The target is molybdopterin-guanine dinucleotide biosynthesis protein MobC, from Enterobacterales.

Target sequence: MSVKKTKDRVLTCRVSHEDFEKLEQMIADAGMSKSEYFRDVVINKKAEINVIVKDMQSLIFYYNKASNNLNQIAYKANSAHLENRISESLYGRVLNALIDIRSLLLKGVQDADKS

Starting binder sequence: SSEVRILLSKANVVVAVTYNALQDKLLKVIDDGDEDGIEKTLKLLDELTDIVEKMGELAEAIEAAGDNKEAVKKLMKALKDEIEKLKKVKSMVN

The predicted pose of the binder on its target:
């Protein structure tokens, strides 16, 4: 559904260099143009939601990649152990680390998905 | 608050990227049979896990502090300090 709105007014202001850099970073984090950011943040208050949604999509992507890598690490560690390239003690420590990482990644994906 | 949510959102992406980088390193050192490399990488993974757990505790404490501006300010400083440790771990993988 779309509604055409006239954008016929201009706002200008002066800001310090430090404040300008801060604003530019906030706009970049939101993934918007300056005009969109001003309208969304000041008038509609949507920039926070857009940043969180964008970061959650990235989080899900990287966590899925990390989850797939856990399987590769387990396979390679088992192969290296069977070929006597790493010790039993070190193999066990690798497996324990993978279990811990998997638990944290699953919790992170579940928390990101709740929004 | 919106500052806390944005900080945690961005920090969680850095965490995921850092876990991926450490996993890539772990795959390589296992293939090489480099036991010292495995040990070093596992220590960085442990450190990253500790940072993530501390960030979660701080986020819960900030939520619990509610409208106590003094407590929130101190907890936010501690959270930002943990995020700096996270960035340091990320840089050490390279």
């Amino acid at each position: 559904m779309s509604v055409k709105k006239t954008k016929d007014r201009v706002l200008t202001c002066r800001v310090s260099h430090e404040d300008f850099e801060k604003l530019e970073q906030m706009i970049a984090d939101a993934g918007m143009s300056k005009s969109e950011y001003f309208r969304d943040v000041v008038i509609n208050k949507k920039a926070e939601i857009n940043v969180i949604v964008k970061d959650m999509q990235s989080l899900i992507f990287y966590y899925n990649k990390a989850s797939n890598n856990l399987n590769q690490i387990a396979y390679k560690a088992n192969s290296a152990h069977l070929e006597n390239r790493i010790s039993e003690s070190l193999y066990g420590r690798v497996l324990n680390a993978l279990i811990d990482i998997r638990s944290l990644l699953l919790k992170g994906v579940q928390d990101a998905d709740k929004s | 608050s919106s500052e806390v949510r944005i900080l945690l959102s961005k920090a969680n992406v850095v965490v995921a990227v850092t876990y991926n980088a450490l996993q890539d390193k772990l795959l390589k050192v296992i293939d090489d049979g480099d036991e010292d490399g495995i040990e070093k990488t596992l220590k960085l993974l442990d450190e990253l896990t500790d940072i993530v757990e501390k960030m979660g505790e701080l986020a819960e404490a900030i939520e619990a502090a509610g409208d106590n501006k003094e407590a929130v300010k101190k907890l936010m400083k501690a959270l930002k300090d943990e995020i700096e440790k996270l960035k340091k771990v990320k840089s050490m993988v390279n």

All structures and binding outcomes here are computed predictions, with no measurements behind them.

The first mutant carries S2R, at a helix 1 serine of the binder that grazes target E48. Introduced into this binder, S2R is predicted to be a neutral change for binding, and it is not kept. The arginine brushes target N44, K45 and E48, apparently too lightly for its charge to help.

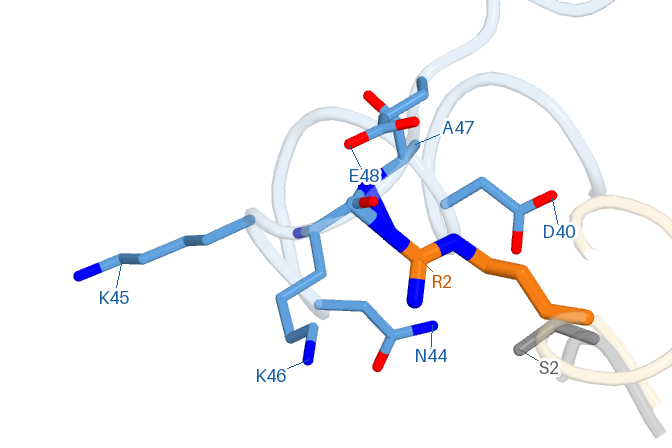
S2R beside target N44, K45 and E48, with the old side chain in gray, the new one in orange and target residues in blue. These views use one predicted model apiece and draw its polar contacts as dashes; the text goes by what most predictions agree on, which may be fewer bonds.

K43D reverses the charge of a helix 2 lysine that has no consistent target contact. The model suggests that it leaves affinity higher than before, and this becomes the best design so far. Binder D43 and D46 both gain salt bridges to target R93, while binder D31 loses a backbone hydrogen bond to target R85. Replacing a positive charge with a negative one likely creates an acidic patch that suits R93.

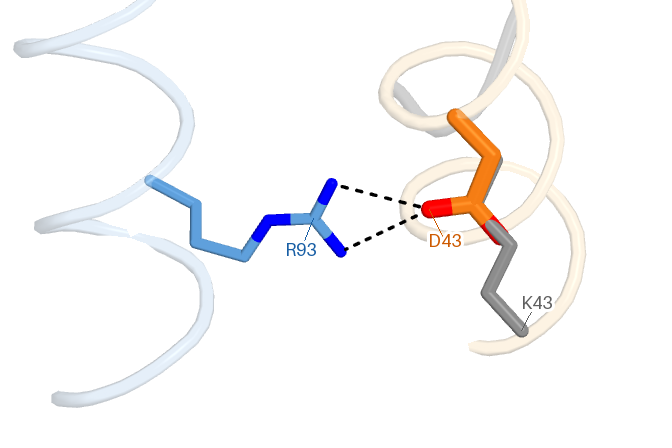
K43D beside target R93.

R5N+V17I changes helix 1, where R5 skims target I52 and V17 rests against target Y62. The pair is expected to make no difference to binding and is dropped. Binder N5 only grazes target E48 and I17 still meets target Y62, so little seems to be gained or lost.

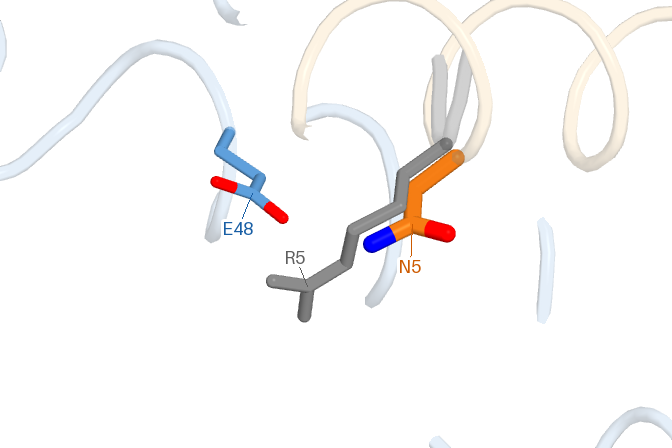
R5N near target E48, with the old binder laid onto the new pose.

E39F replaces a helix 2 glutamate in light contact with target L90 and R93. In this binder it is a predicted setback, so E39 stays. The phenylalanine settles against L90, but that packing may not repay the loss of negative charge near R93.

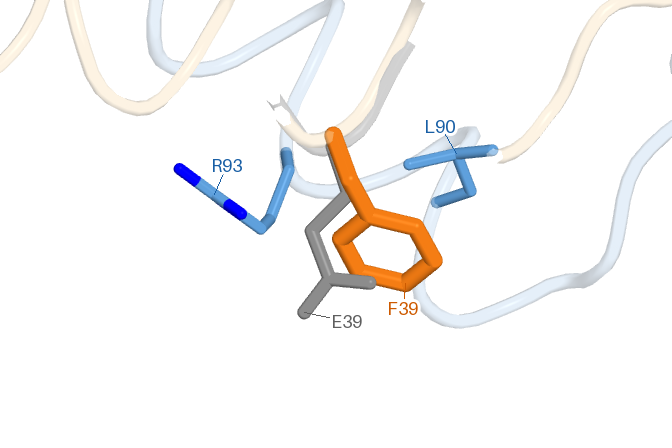
E39F with target L90 and R93.

N20E+G33Q alters helix 1 and the following loop. Binder N20 lies against target Y62 and K65 and hydrogen-bonds to the Y62 backbone, while G33 brushes target R85. Modelled affinity stays where it was, and neither mutation is kept. Binder Q33 rests against R85, and E20 trades the hydrogen bond for a salt bridge to K65. Binder D24 loses its own bridge to K65, so one acid may simply displace another.

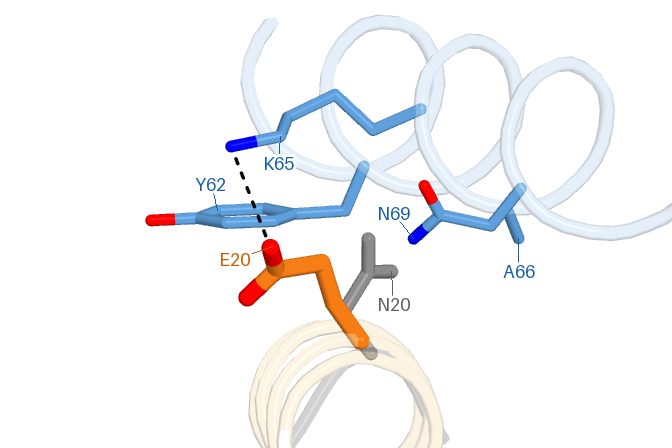
N20E among target Y62, K65, A66 and N69.

I30Y+I38L replaces two isoleucines: I30 in helix 1 sits against target K76, A77 and V94, and I38 in helix 2 against target L90. The pair is predicted to impair binding and is discarded. Both new side chains also reach target I86, and the tyrosine adds target A80, but binder E35 loses its hydrogen bond to the backbone of target S87. The new shapes may crowd this target loop, though neither mutation is tested alone.

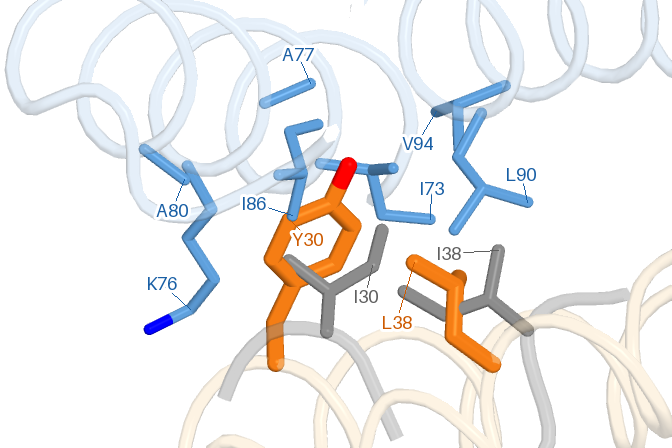
I30Y+I38L with target K76, A77, A80, I86, L90 and V94.

In E35S+K69E, the helix 2 glutamate being replaced contacts target L90 and hydrogen-bonds to the target S87 backbone, while the helix 3 lysine has no regular target partner. The combination is predicted to be neutral for binding and is not retained. Binder S35 merely grazes L90 and E69 stays unengaged, which suggests that the bond to S87 is dispensable.

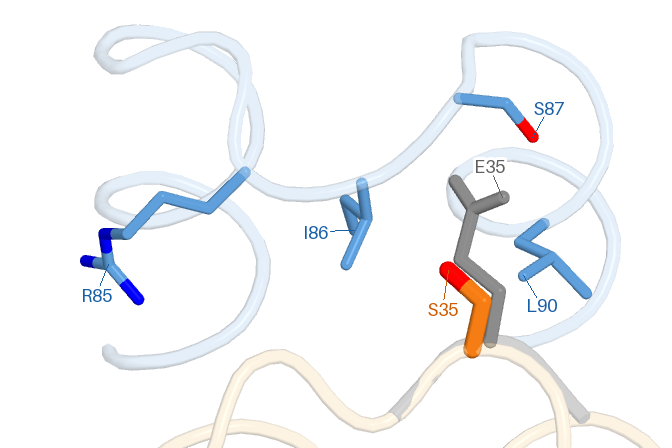
E35S beside target R85, I86, S87 and L90.

D24E lengthens a helix 1 acid that forms a salt bridge with target K65. The model puts affinity higher than before, and the mutation is carried forward. The glutamate makes the same bridge. Its extra reach may allow a better geometry, but the contacts alone do not explain the gain.

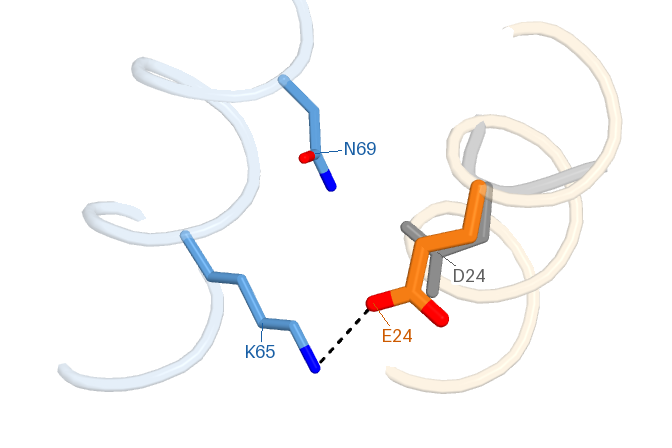
D24E with target K65 and N69.

E39S+D43K removes two helix 2 acids: E39 lightly touches target L90 and R93, and D43 bridges to R93. This is expected to impair binding, so both acids stay. Binder S39 hydrogen-bonds to R93, but the salt bridges from binder positions 43 and 46 disappear, as do contacts of binder K10 with target D55 and binder Q23 with target I101. Undoing K43D likely accounts for at least part of the loss.

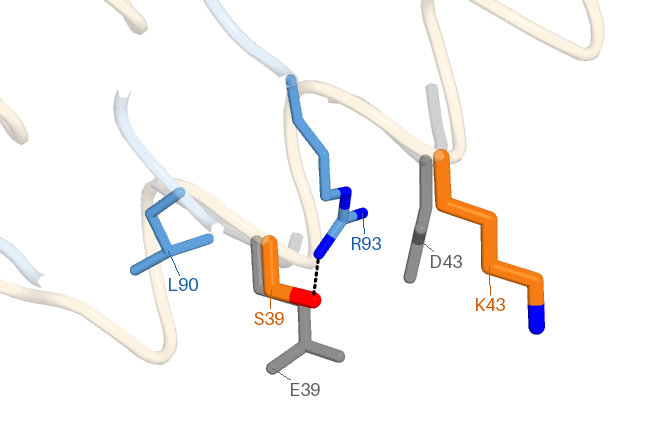
E39S+D43K beside target L90 and R93.

N12V replaces a helix 1 asparagine lying against target L59. Introduced here, it is a computed setback for binding and is dropped. The valine still meets L59, but binder R5, K10 and L45 lose contacts with target E48, D55 and I101, respectively. Its branched shape may shift how the binder sits, although the local contact offers no explanation.

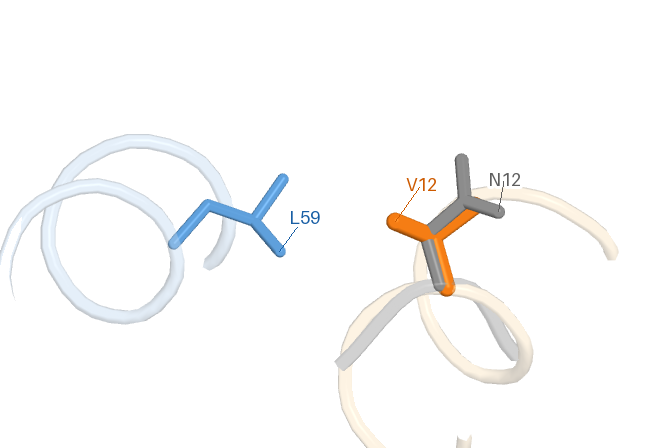
N12V beside target L59.

I30Y+L42N changes binder I30, which contacts target K76, A77 and V94, and L42 in helix 2, which leans on target R93 and V94. The model suggests that the pair leaves affinity far lower than before, and it is rejected. The mutant cannot be placed reliably on the target, so its contacts are unknown. A bulky ring and a polar amide may together disrupt the hydrophobic packing around V94.

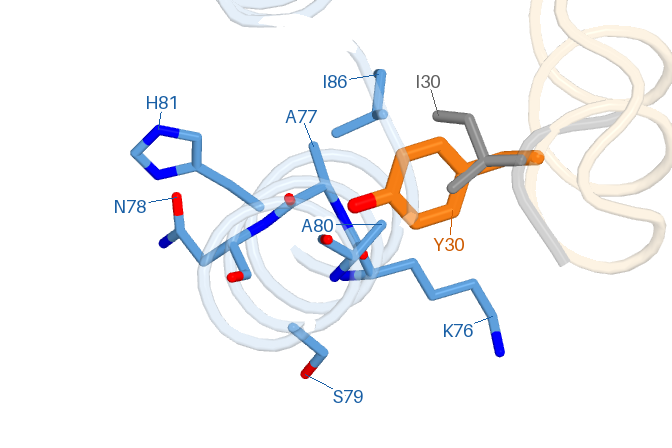
I30Y near target K76, A77, A80 and I86, with the mutant laid onto the earlier design's pose.

S9A+L42R replaces the helix 1 serine that hydrogen-bonds to target D55, along with the same leucine beside target R93 and V94. It is predicted to impair binding severely and is discarded. Again the modelled placement is too uncertain to give contacts. Alanine cannot make the serine's side-chain bond, and arginine would bring a like charge close to R93. Both mutants lacking binder L42 fare very poorly, which implicates that loss without isolating it.

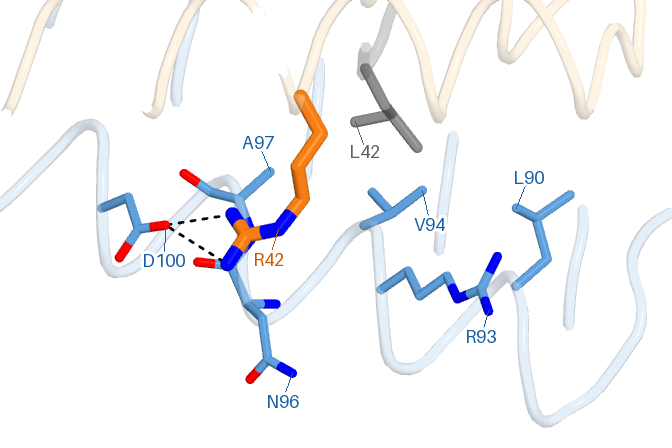
L42R with target L90, R93, V94, A97 and D100.

L45I+E53I changes helix 2, where L45 rests against target I101 and E53 has no lasting target contact. The pair is a predicted improvement for binding and joins the best design so far. Binder I45 keeps the I101 contact, and I53 brushes target L104. In helix 1, Y19 gains packing against target L105, N20 a hydrogen bond to the target A66 backbone, and Q23 one to target N69. A more hydrophobic helix 2 face may seat both helices better, though either mutation could be responsible.

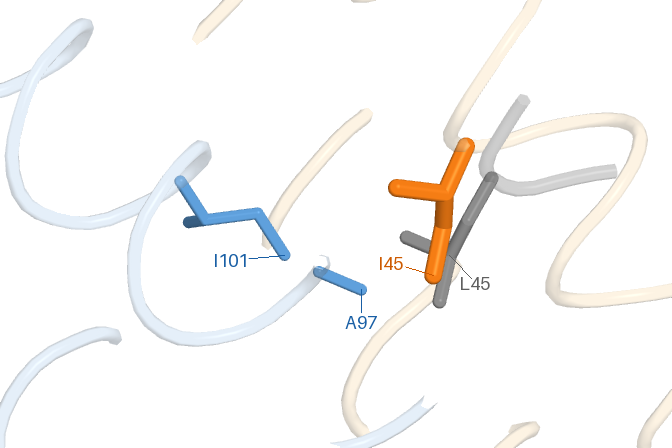
L45I beside target A97 and I101.

E3R reverses the charge of a helix 1 glutamate with no persistent target contact. Modelled affinity remains where it was, so E3 stays. The arginine finds no steady partner either, which is probably why the charge matters little.

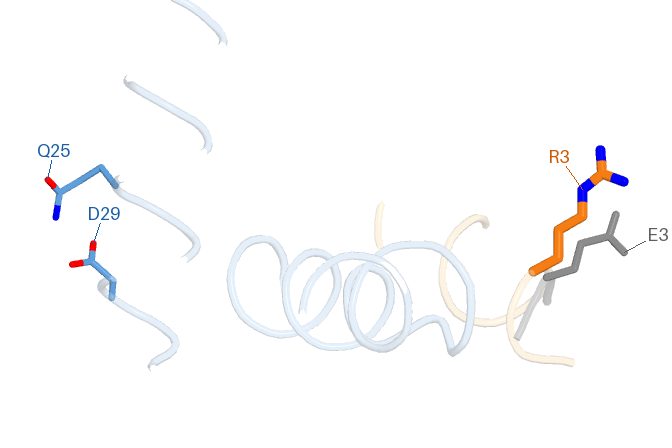
E3R with target Q25 and D29.

Q23A+L48A shortens two binder side chains. Q23 in helix 1 contacts target A66, N69, I73 and I101, with hydrogen bonds to N69 and the A66 backbone, while L48 in helix 2 has no regular target contact. The pair is predicted to improve binding, and both mutations are kept. Binder A23 only skims target N69, L70 and I73, and A48 remains unengaged. Binder Y19 and I53 now press against target L104, although K10 loses its bond to target D55, and A16 its packing and N20 its hydrogen bond with target Y62. Less bulk may let the helices settle toward L104, but the two mutations' shares cannot be separated.

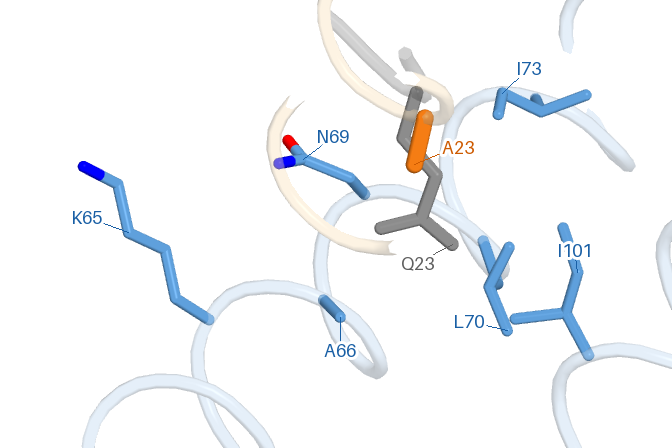
Q23A among target A66, N69, L70, I73 and I101.

N12W+D31E alters helix 1, where N12 meets target L59 and G108 and D31 forms a salt bridge with target K76. In this binder the change is expected to be neutral for binding, and it is not adopted. The tryptophan adds target D111 and binder S2 gains contact with target E48, while E31 touches K76 without the bridge. The gains and the loss may cancel, or each may be small.

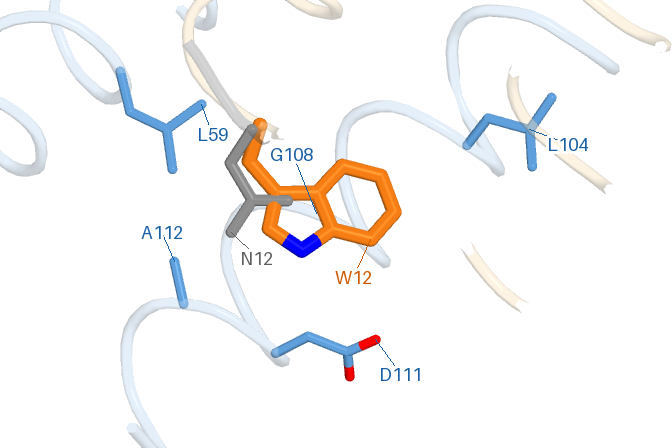
N12W with target L59, G108 and D111.

D31Y puts an aromatic ring in place of the same binder aspartate that bridges to target K76. The model leaves affinity about where it was, and D31 stays. The tyrosine hardly reaches K76, suggesting that this salt bridge contributes little.

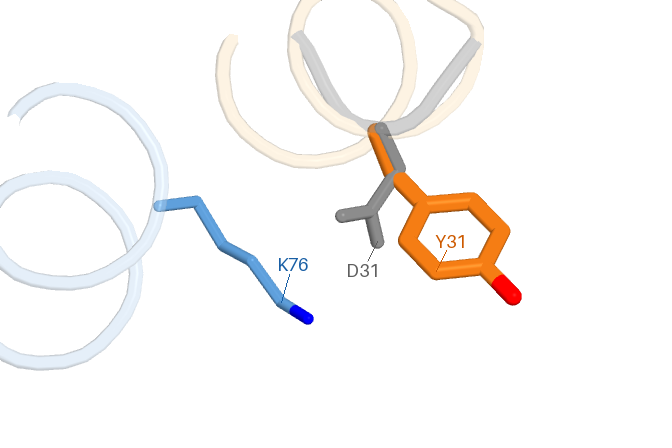
D31Y beside target K76.

L27W+I38M replaces a helix 1 leucine lying along target Q72, I73 and K76, and the helix 2 isoleucine next to target L90. It makes little or no difference to predicted binding and is not kept. The tryptophan holds the leucine's contacts and hydrogen-bonds to target N69, while the methionine shifts to target I86. Helix 1 gains packing against target Y62 and N69, but binder E24 loses its bridge to target K65 and E35 its bond to target S87, so the exchanges may balance.

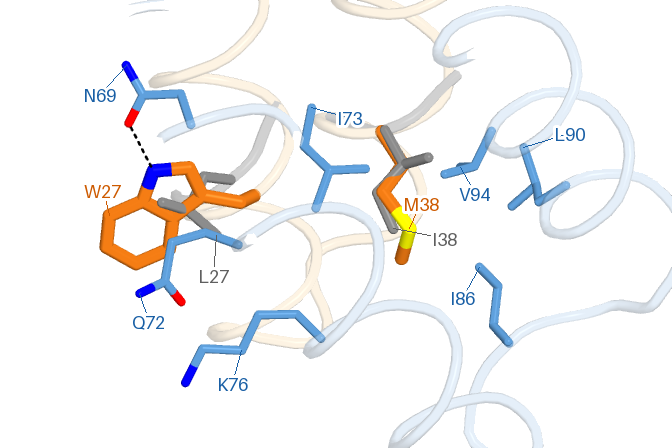
L27W+I38M with target N69, Q72, I73, K76, I86 and L90.

The best design overall carries Q23A+D24E+K43D+L45I+L48A+E53I. It is predicted to bind far better than the start, and its interface is modelled with confidence.

Final binder sequence: SSEVRILLSKANVVVAVTYNALAEKLLKVIDDGDEDGIEKTLDLIDEATDIVIKMGELAEAIEAAGDNKEAVKKLMKALKDEIEKLKKVKSMVN

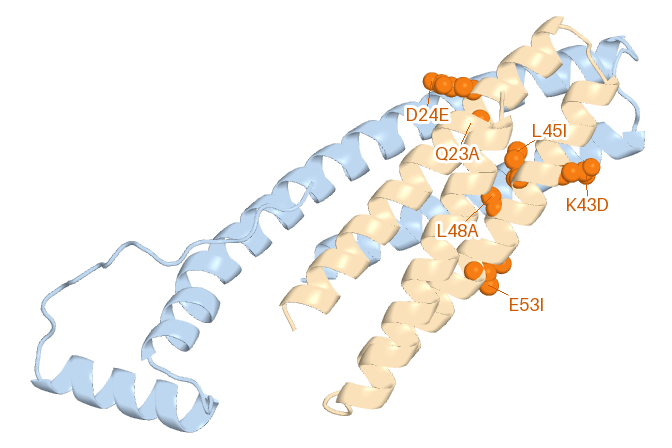
The whole final complex, with the target in pale blue, the binder in pale orange and side chains that differ from the start as orange spheres.

The predictions favor a binder that lays two helices along the target's hydrophobic surface. Aliphatic side chains at binder positions 26, 27, 30, 38 and 42 cover target I73, A77, L90 and V94, while binder Y19, I45, V52 and I53 cover target A97, I101, L104 and L105. Alanine suffices at binder position 23, at least alongside L48A. Around this core, the predictions favor acids facing the target's basic residues, especially binder D43 and D46 at target R93, with E39 nearby, and glutamate over aspartate at binder position 24 for target K65. Binder S9 and N20 supply hydrogen bonds to target D55 and to target A66 and N69, respectively.

The predictions disfavor lysine at binder position 43, phenylalanine at 39 and valine at 12. On the evidence of paired mutations only, they also disfavor tyrosine at 30 and, most strongly, a polar or charged residue at 42. Mutations near the binder's N-terminus or at positions 31 and 35 change predicted binding little, and extra contacts from a larger side chain do not by themselves make a better design.